# Tuning a helical minibinder against ribosomal protein bL9

Target, the large ribosomal subunit protein bL9 from Actinomycetota: MAQAILLKDVDSLGKAGEAIDVSPGYLRNYLLPRKLAQPATAGALEEARRRAEAAVEAAREAAERAEENAALLAKTVLTIQHRAGEDGKLYGSVTTKEIAEAIAEARGLKVDRKKIRLDDPIREVGTYMVEIELAGGATARIKTIVAEEK

Starting binder, 75 residues: SMLEGASPVDYIIYNPAVEAIIEEFERAYAIESEDEREEAIGNAFLFANFVFEGLERLLPERRRERLRRAGLPPQ

Co-folded model of the target and the binder:
């Protein structure tokens, strides 16, 4: 038997990316000429496995950090002070920029403004729940109080 | 499909792993030599297969940890 890596899904053999054992003749005369597979060496298989294991561990660690940051933000209350009239309407608005800056000041977390979900800038004093996608794909909802600046 | 007690957050680990796979294929397709490119593409497929294999081993563990932190029975 010879080891090979499938480059395409092949019925009865497997899916692209699988390492398979096939007869040397089948590999040489059918799979290789049709570019359905490539030969696999024990060294190539071991190297790919080692690199994959490192990537999985890095992904696990990234996900854990993102989950921790999301939990921290879920416990956080932002207070943003802004000039407002007596009716509670802001002179101007609170945008994703101000929210990102407030998060950085409150928790030292750098968030991408484009990942802050804010359909419209905030134009009135009040309490808002703001959704943010963090690095690593975790999401958090953060209570944001927009209050009148004196 | 999801088992009882599963949550979409258990799958968050897929995001950074998928990015690593995408980067591997992007590097492979950028290779100018046809022979070297084809070899790198095959290696990228093998890498992706092992990454998904590793993630699948971790999913039950992550679900059990989340339920434990929430004070719920494991499973």
């Amino acid at each position: 038997m010879a080891q090979a890596i499938l480059l395409k899904d092949v019925d009865s053999l497997g899916k692209a990316g699988e390492a398979i054992d096939v007869s040397p003749g089948y590999l040489r005369n059918y799979l290789l000429p049709r570019k359905l597979a490539q030969p696999a060496t024990a060294g190539a298989l071991e190297e790919a496995r080692r690199r994959a294991e490192a990537a999985v561990e890095a992904a696990r660690e990234a996900a854990e950090r993102a989950e921790e940051n999301a939990a921290l933000l879920a416990k956080t209350v932002l207070t943003i002070q802004h000039r407002a009239g007596e009716d509670g309407k802001l002179y101007g608005s609170v945008t994703t920029k101000e929210i990102a800056e407030a998060i950085a000041e409150a928790r030292g977390l750098k968030v991408d403004r484009k990942k802050i979900r804010l359909d419209d800038p905030i134009r009135e004093v009040g309490t808002y729940m703001v959704e943010i996608e963090l690095a690593g794909g975790a999401t958090a909802r953060i209570k944001t109080i927009v209050a009148e600046e004196k | 499909s999801m088992l009882e007690g599963a949550s979409p957050v258990d799958y968050i680990i897929y995001n950074p792993a998928v990015e690593a796979i995408i980067e591997e294929f992007e590097r492979a397709y950028a290779i100018e030599s046809e022979d070297e490119r084809e070899e790198a593409i095959g290696n990228a497929f093998l890498f992706a297969n092992f990454v998904f294999e590793g993630l699948e081993r971790l999913l039950p563990e992550r679900r059990r940890e989340r339920l434990r932190r929430a004070g719920l029975p494991p499973q």

The site follows a long target helix, from about Ala44 to Glu67. At one end lies a patch formed by the target's Ile5, Leu7, Ala16 and Gly17, with Lys35 and Gln38 nearby, and at the other lies its Ala135 to Ala138 segment. The binder meets this surface with two helices, which I'll call helix 1 and helix 2.

All structures and binding effects here are computed rather than measured, so they may be mistaken. Each variant is a set of binder substitutions made on the incumbent, the best design so far.

## The rim and the face of the interface

The first variant modifies helix 2 through E39Q, and its predicted affinity holds steady. The binder's Glu39 only grazes the target's Gln38, and glutamine does the same. The negative charge apparently contributes little here, and the starting design remains the incumbent.

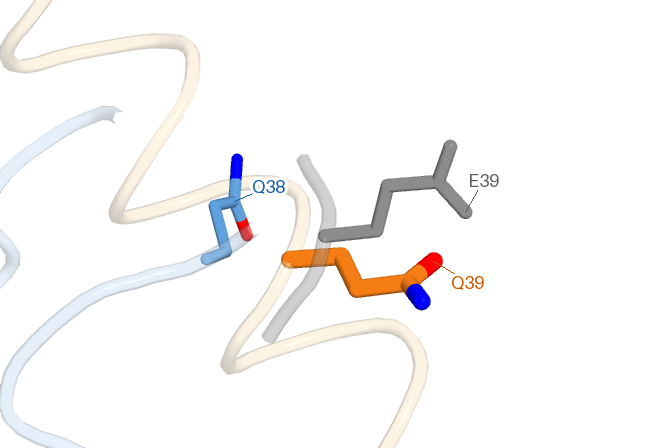
E39Q beside the target's Gln38, with the old side chain in gray, the new one in orange and target residues in blue. The close-ups each come from a single predicted structure, whose polar contacts are dashed; some don't hold up in repeat predictions, and the text doesn't count them.

Adding F45L and F50Q to helix 2 should make binding no different. The binder's Phe45 lies against the target's Ala16 and Gly17, whereas leucine reaches Leu7. Phe50 covers the target's Ala48, Arg49 and Ala52, and glutamine keeps only Ala52. The binder's Arg69 also gains a salt bridge to the target's Glu67. Neither ring looks indispensable, though gains could be masking losses, and the pair is not kept.

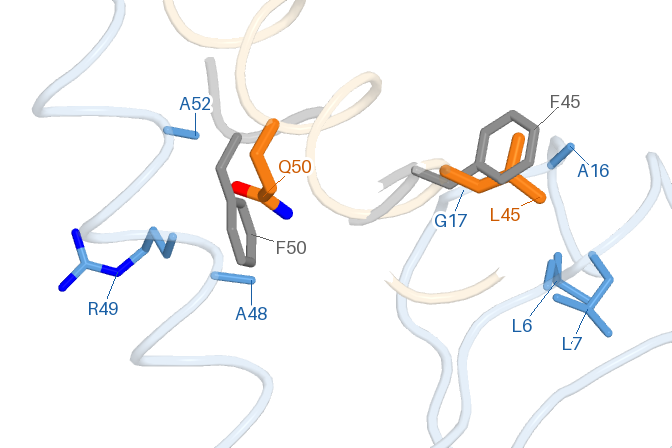
F45L and F50Q with the target's Leu7, Ala16, Gly17, Ala48, Arg49 and Ala52.

R27D, in helix 1, seems to leave predicted affinity intact. The binder's Arg27 sits near the target's Arg51, so you might expect reversing the charge to help. But aspartate finds no lasting partner, and the repulsion it removes is probably mild. Arg27 stays.

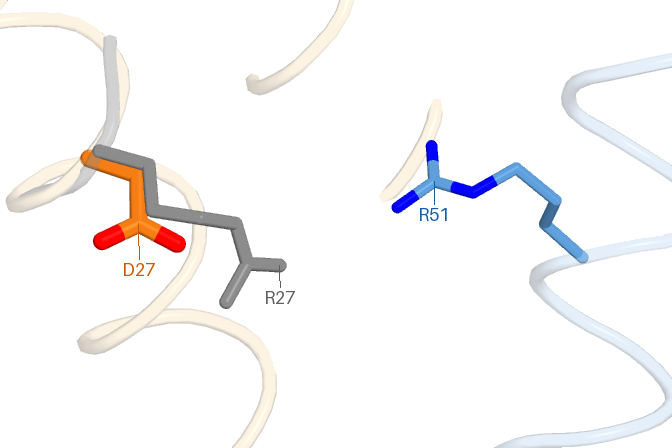
R27D near the target's Arg51.

Relative to the incumbent, E34S does not alter the modelled association. Neither glutamate nor serine at this helix 2 position holds a steady contact, which likely explains the indifference. The binder's Asn15 picks up the target's Gly137, but the variant is set aside.

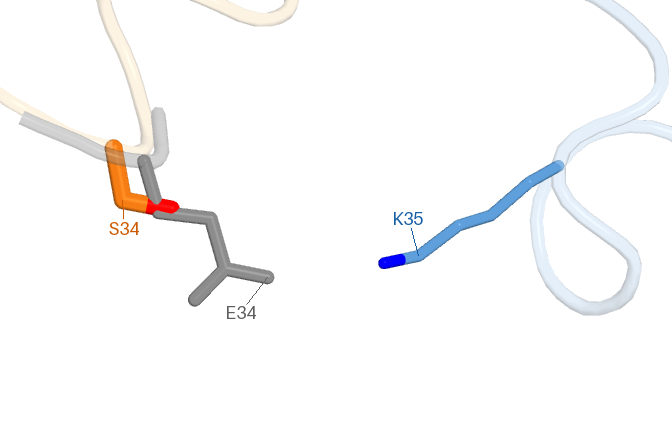
E34S near the target's Lys35.

With A20S in helix 1, predicted affinity is neither gained nor lost. The binder's Ala20 brushes the target's Ala55, and the more polar serine gives up that faint contact. Nearby, the binder's Ile13 gains the target's Ala63 while Pro16 loses Ala62. The incumbent stands.

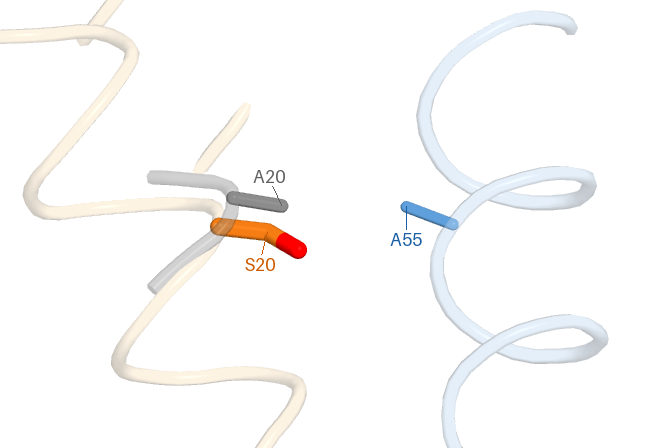
A20S near the target's Ala55.

## Along helix 2

Next the binder is modified through L46G and F47E, and its predicted affinity falls sharply. In the incumbent, Leu46 nestles among the target's Ile5, Leu45 and Ala48, while Phe47 lies across Arg51, Ala52 and Ala55. The variant cannot be placed on the target with any confidence, so there are no new contacts to read.

Glycine removes a hydrophobic side chain and tends to loosen a helix, and glutamate puts a charge over an alanine-rich surface. Either could do the damage, and the pair is rejected.

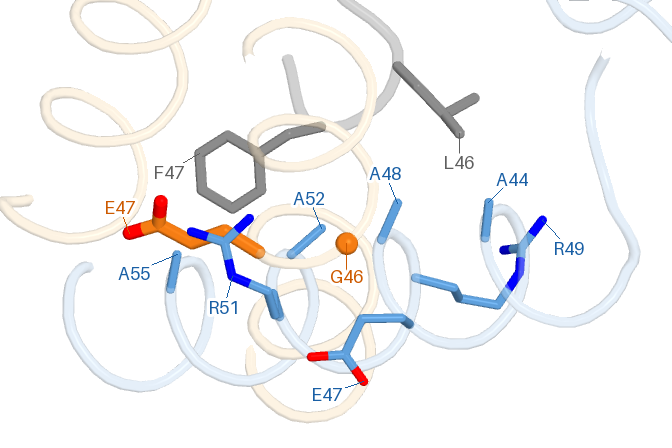
L46G and F47E laid onto the earlier design's pose, with the target's Ala44, Ala48, Arg51, Ala52 and Ala55.

Introducing F47Y and N49Q should leave binding about as tight as before. Tyrosine covers the same target residues as Phe47, namely Arg51, Ala52 and Ala55, which suggests that a flat ring suits this surface with or without a hydroxyl. Glutamine meets the target's Gly17 more loosely than the binder's Asn49 does. Neither is carried forward.

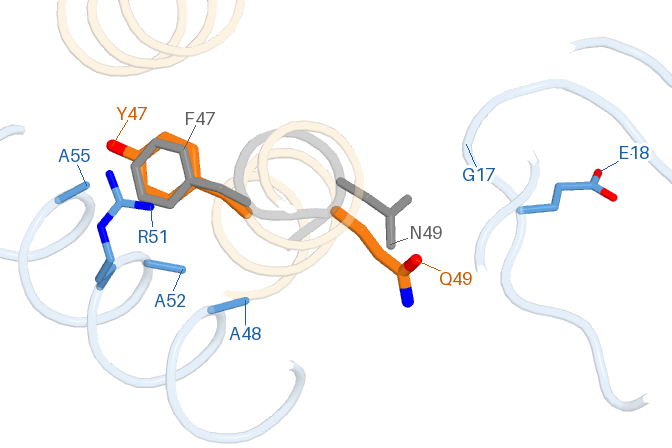
F47Y and N49Q with the target's Gly17, Arg51, Ala52 and Ala55.

E34Q with N49L appears to preserve predicted affinity. The binder's Gln34 just reaches the target's Lys35, where glutamate has no stable contact. Leu49 trades asparagine's close fit against the target's Gly17 for glancing contacts with Ile5, Gly17 and Ala19. The extra hydrophobic surface seems to find no snug home, and the incumbent is unchanged.

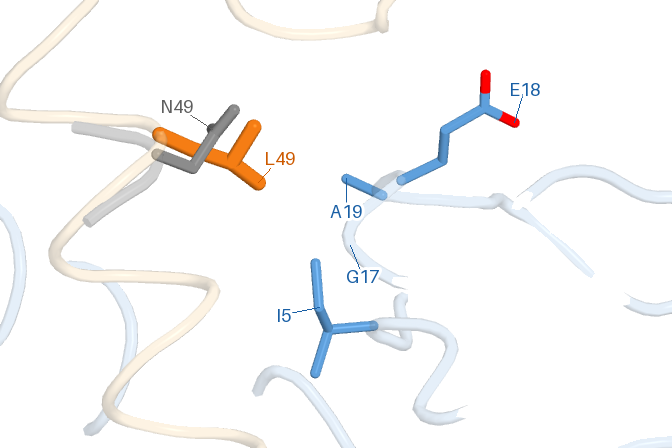
N49L with the target's Ile5, Gly17, Glu18 and Ala19.

Compared with the incumbent, V51A and L55F make no real difference to the computed association. The binder's Val51 rests on the target's Ala52 and Val56, which the smaller alanine merely skims. Phe55 skims the target's Val56 just as leucine does, so its added bulk apparently goes unused. This pair is dropped too.

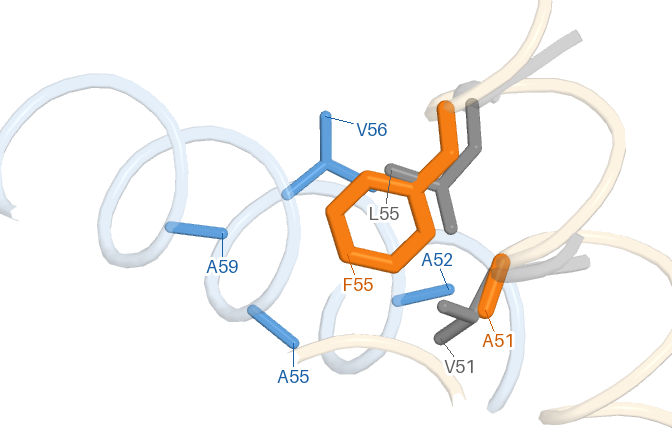
V51A and L55F with the target's Ala52, Ala55, Val56 and Ala59.

As a result of G54W and R62K, affinity is expected to stay where it is. The binder's Gly54 hardly reaches the target's Val56, while tryptophan settles against both Val56 and Glu53. Lys62, though still positive, loses arginine's salt bridge to the target's Glu67. The two effects may cancel or may both be small, and neither substitution is kept.

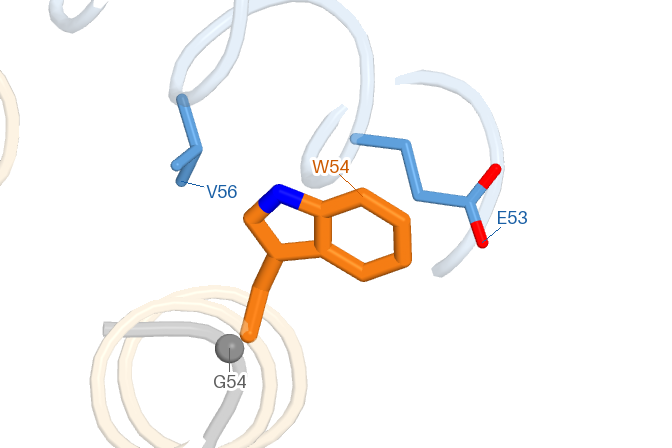
G54W with the target's Glu53 and Val56.

## Across both binder helices

The binder next takes I13L and G42A, and its modelled affinity holds level. Ile13, in helix 1, sits against the target's Ala59 and Arg60, but leucine keeps no consistent contact. In helix 2, Ala42 presses on the target's Ile5 and Gln38, which glycine only approaches. Lost packing in one helix may be repaid in the other, and the incumbent stays.

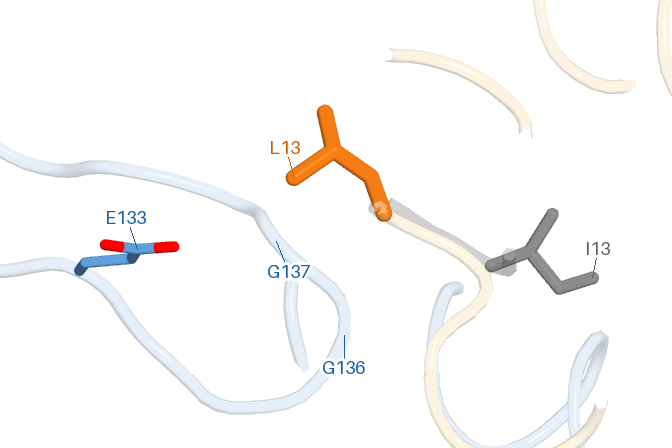
I13L, with the old binder laid onto the new pose, beside the target's Glu133, Gly136 and Gly137.

Adding L46V and F50V should make binding much weaker. The binder's Val46 retains the target's Ile5 and Leu45, and Val50 retains Arg49 and Ala52, but neither reaches Ala48 as the original side chains do. The binder's Pro16 also comes away from the target's Ala59 and Ala62.

Valine is short and branched close to the backbone, so it plausibly fills this space poorly and supports the helix less well. Since glutamine is tolerated at 50, and both large drops so far involve Leu46, I suspect position 46 most. No variant isolates it, however. The pair is rejected.

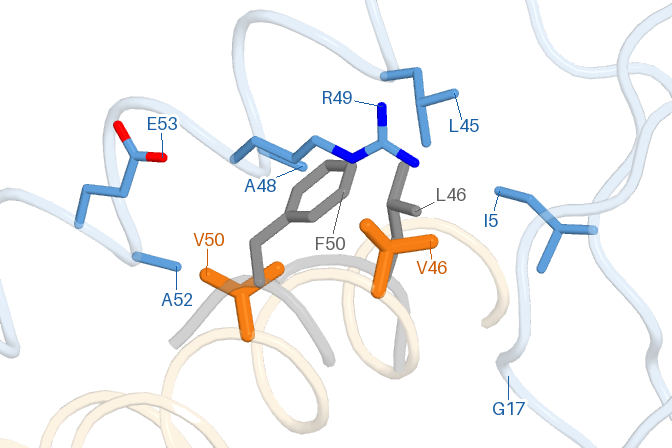
L46V and F50V with the target's Ile5, Leu45, Ala48, Arg49 and Ala52.

I12F with L58I seems to have no effect on predicted affinity. In helix 1, Ile12 lies along the target's Gly136, Gly137 and Ala138, and phenylalanine keeps all but Gly136. In helix 2, Ile58 meets the target's Val56 and Arg60 just as leucine does. Both sites appear to accept another hydrophobic shape without rewarding it, so the originals remain.

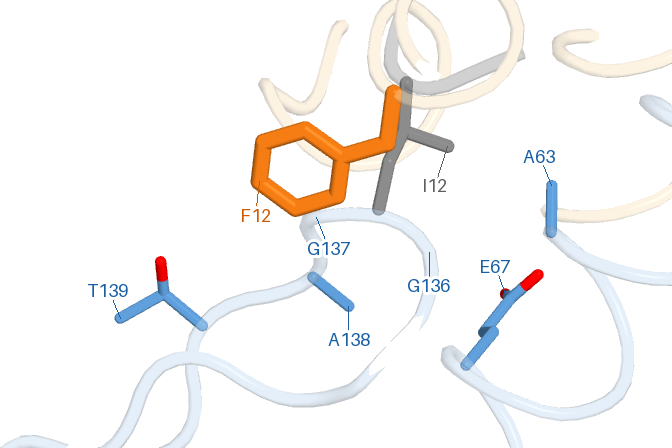
I12F with the target's Ala63, Glu67, Gly136, Gly137 and Ala138.

Relative to the incumbent, E24L and R27E weaken the predicted association. The binder's Glu24 forms a salt bridge with the target's Arg51, which leucine can only brush. Glu27 removes the neighboring positive charge but does not take over the bridge. Packing on the target's Arg60, Ala62 and Val56 also slips.

Because an acidic residue at 27 is harmless in R27D, the lost bridge is the likelier cause, although E24L is never tested alone. The variant is discarded.

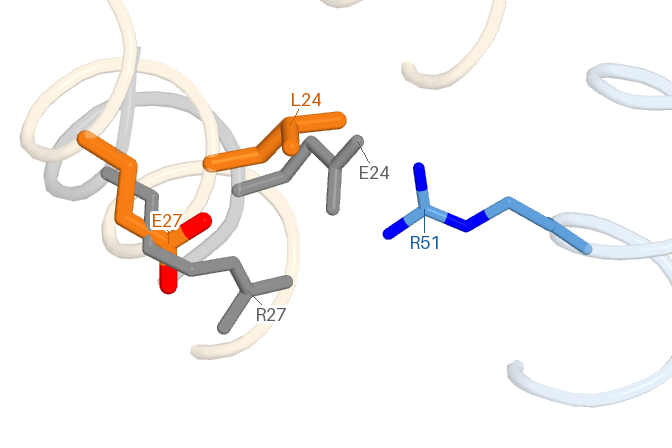
E24L and R27E beside the target's Arg51.

With L55I and R62N, the binder is predicted neither to gain nor to lose affinity. Ile55 stays at the margin of the target's Val56, like leucine. Asn62 gives up the salt bridge to the target's Glu67 and only grazes Glu64. Together with R62K, this suggests the bridge is dispensable. The starting design is still the incumbent.

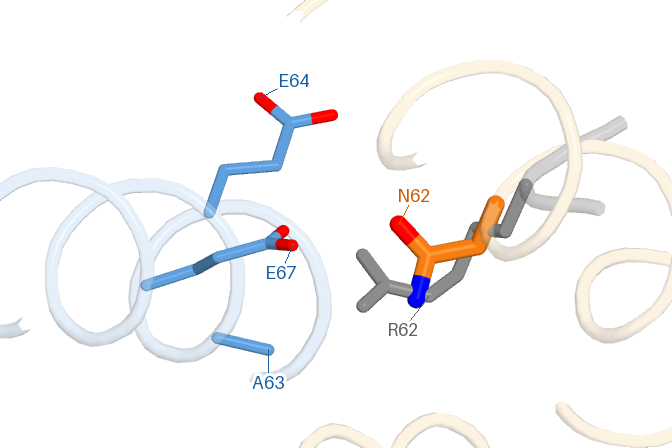
R62N with the target's Ala63, Glu64 and Glu67.

## Near the target's Gly17 and Gly136

The binder is then modified through A48R, in helix 2, and its predicted affinity rises. The binder's Ala48 has no regular partner, and arginine makes only light contact with the target's Ala16 and Gly17.

The larger changes are in helix 1. The binder's Pro8 gains the target's Ala138, Val9 gains Ala63, and Ile12 moves from Ala138 to Ala135, while Pro16 loses Ala59 and Ala62. The binder may be seating itself differently, but the local contacts do not explain the improvement. A48R becomes the incumbent.

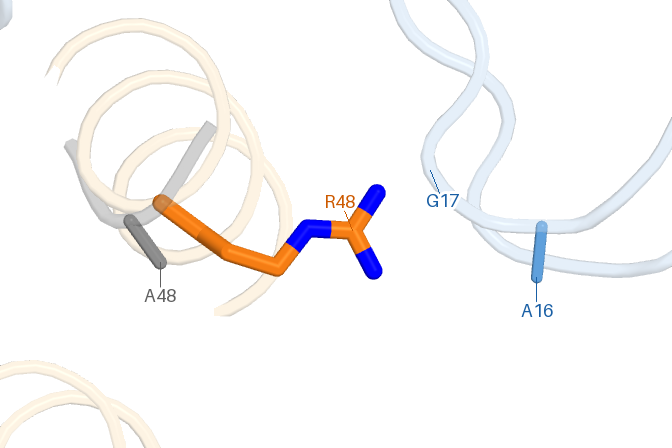
A48R with the target's Ala16 and Gly17.

Adding P16I and E38A to this incumbent should make binding much tighter. The binder's Pro16 now has no steady hold on the target, whereas isoleucine fits among the target's Ala59, Ala62, Ala63, Ala135 and Gly136. These small residues leave room for a hydrophobic side chain, and replacing proline also restores a backbone NH to helix 1. Alongside it, the binder's Ile12 returns to the target's Gly136 and Ala138, and Asn15 regains its hydrogen bond to the Gly136 backbone.

In helix 2, Ala38 still touches the target's Lys35 but loses glutamate's salt bridge to it and the contact with Leu7. The contacts point to P16I as the main contributor, but the substitutions are only tested together. Both are kept.

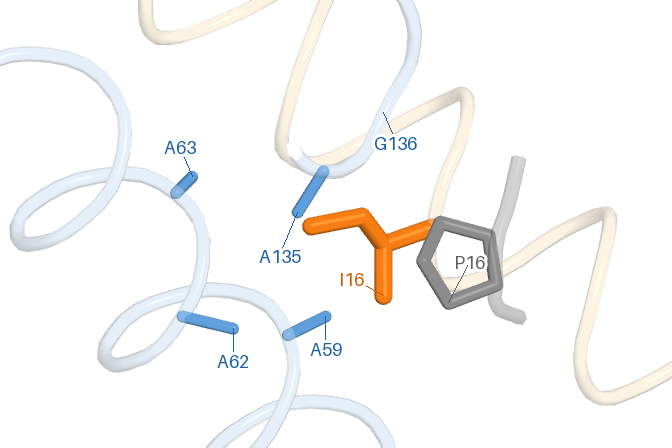
P16I with the target's Ala59, Ala62, Ala63, Ala135 and Gly136.

## The whole interface

The best design overall carries P16I, E38A and A48R. It is predicted to bind far better than the starting design, with a confidently modelled interface.

Final binder: SMLEGASPVDYIIYNIAVEAIIEEFERAYAIESEDERAEAIGNAFLFRNFVFEGLERLLPERRRERLRRAGLPPQ

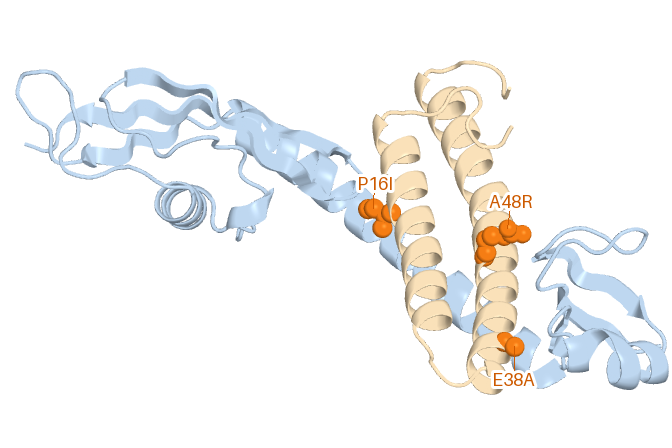
The whole final complex, with the target in pale blue, the binder in pale orange and the side chains that differ from the start as orange spheres.

The predictions favor a binder that covers the alanine-rich face of the target's long helix with hydrophobic side chains. In helix 2, that means leucine at 46 against the target's Ile5 and Leu45, and an aromatic ring at 47 over Arg51, Ala52 and Ala55. In helix 1, it means isoleucine at 16, between the target's helix and its Ala135 and Gly136, flanked by a hydrophobic residue at 12 and by Asn15 bonding to the Gly136 backbone.

Among the binder's charges, the predictions favor keeping Glu24 opposite the target's Arg51, and arginine at 48 for reasons that remain unclear. Binder positions 27, 34, 39, 55 and 62 look permissive, and bridges from 38 and 62 appear optional. The changes to avoid are shrinking 46 and 50 together, stripping 46 while putting a charge at 47, and replacing Glu24 with a hydrophobic residue in the hope that an acid at 27 will stand in for it.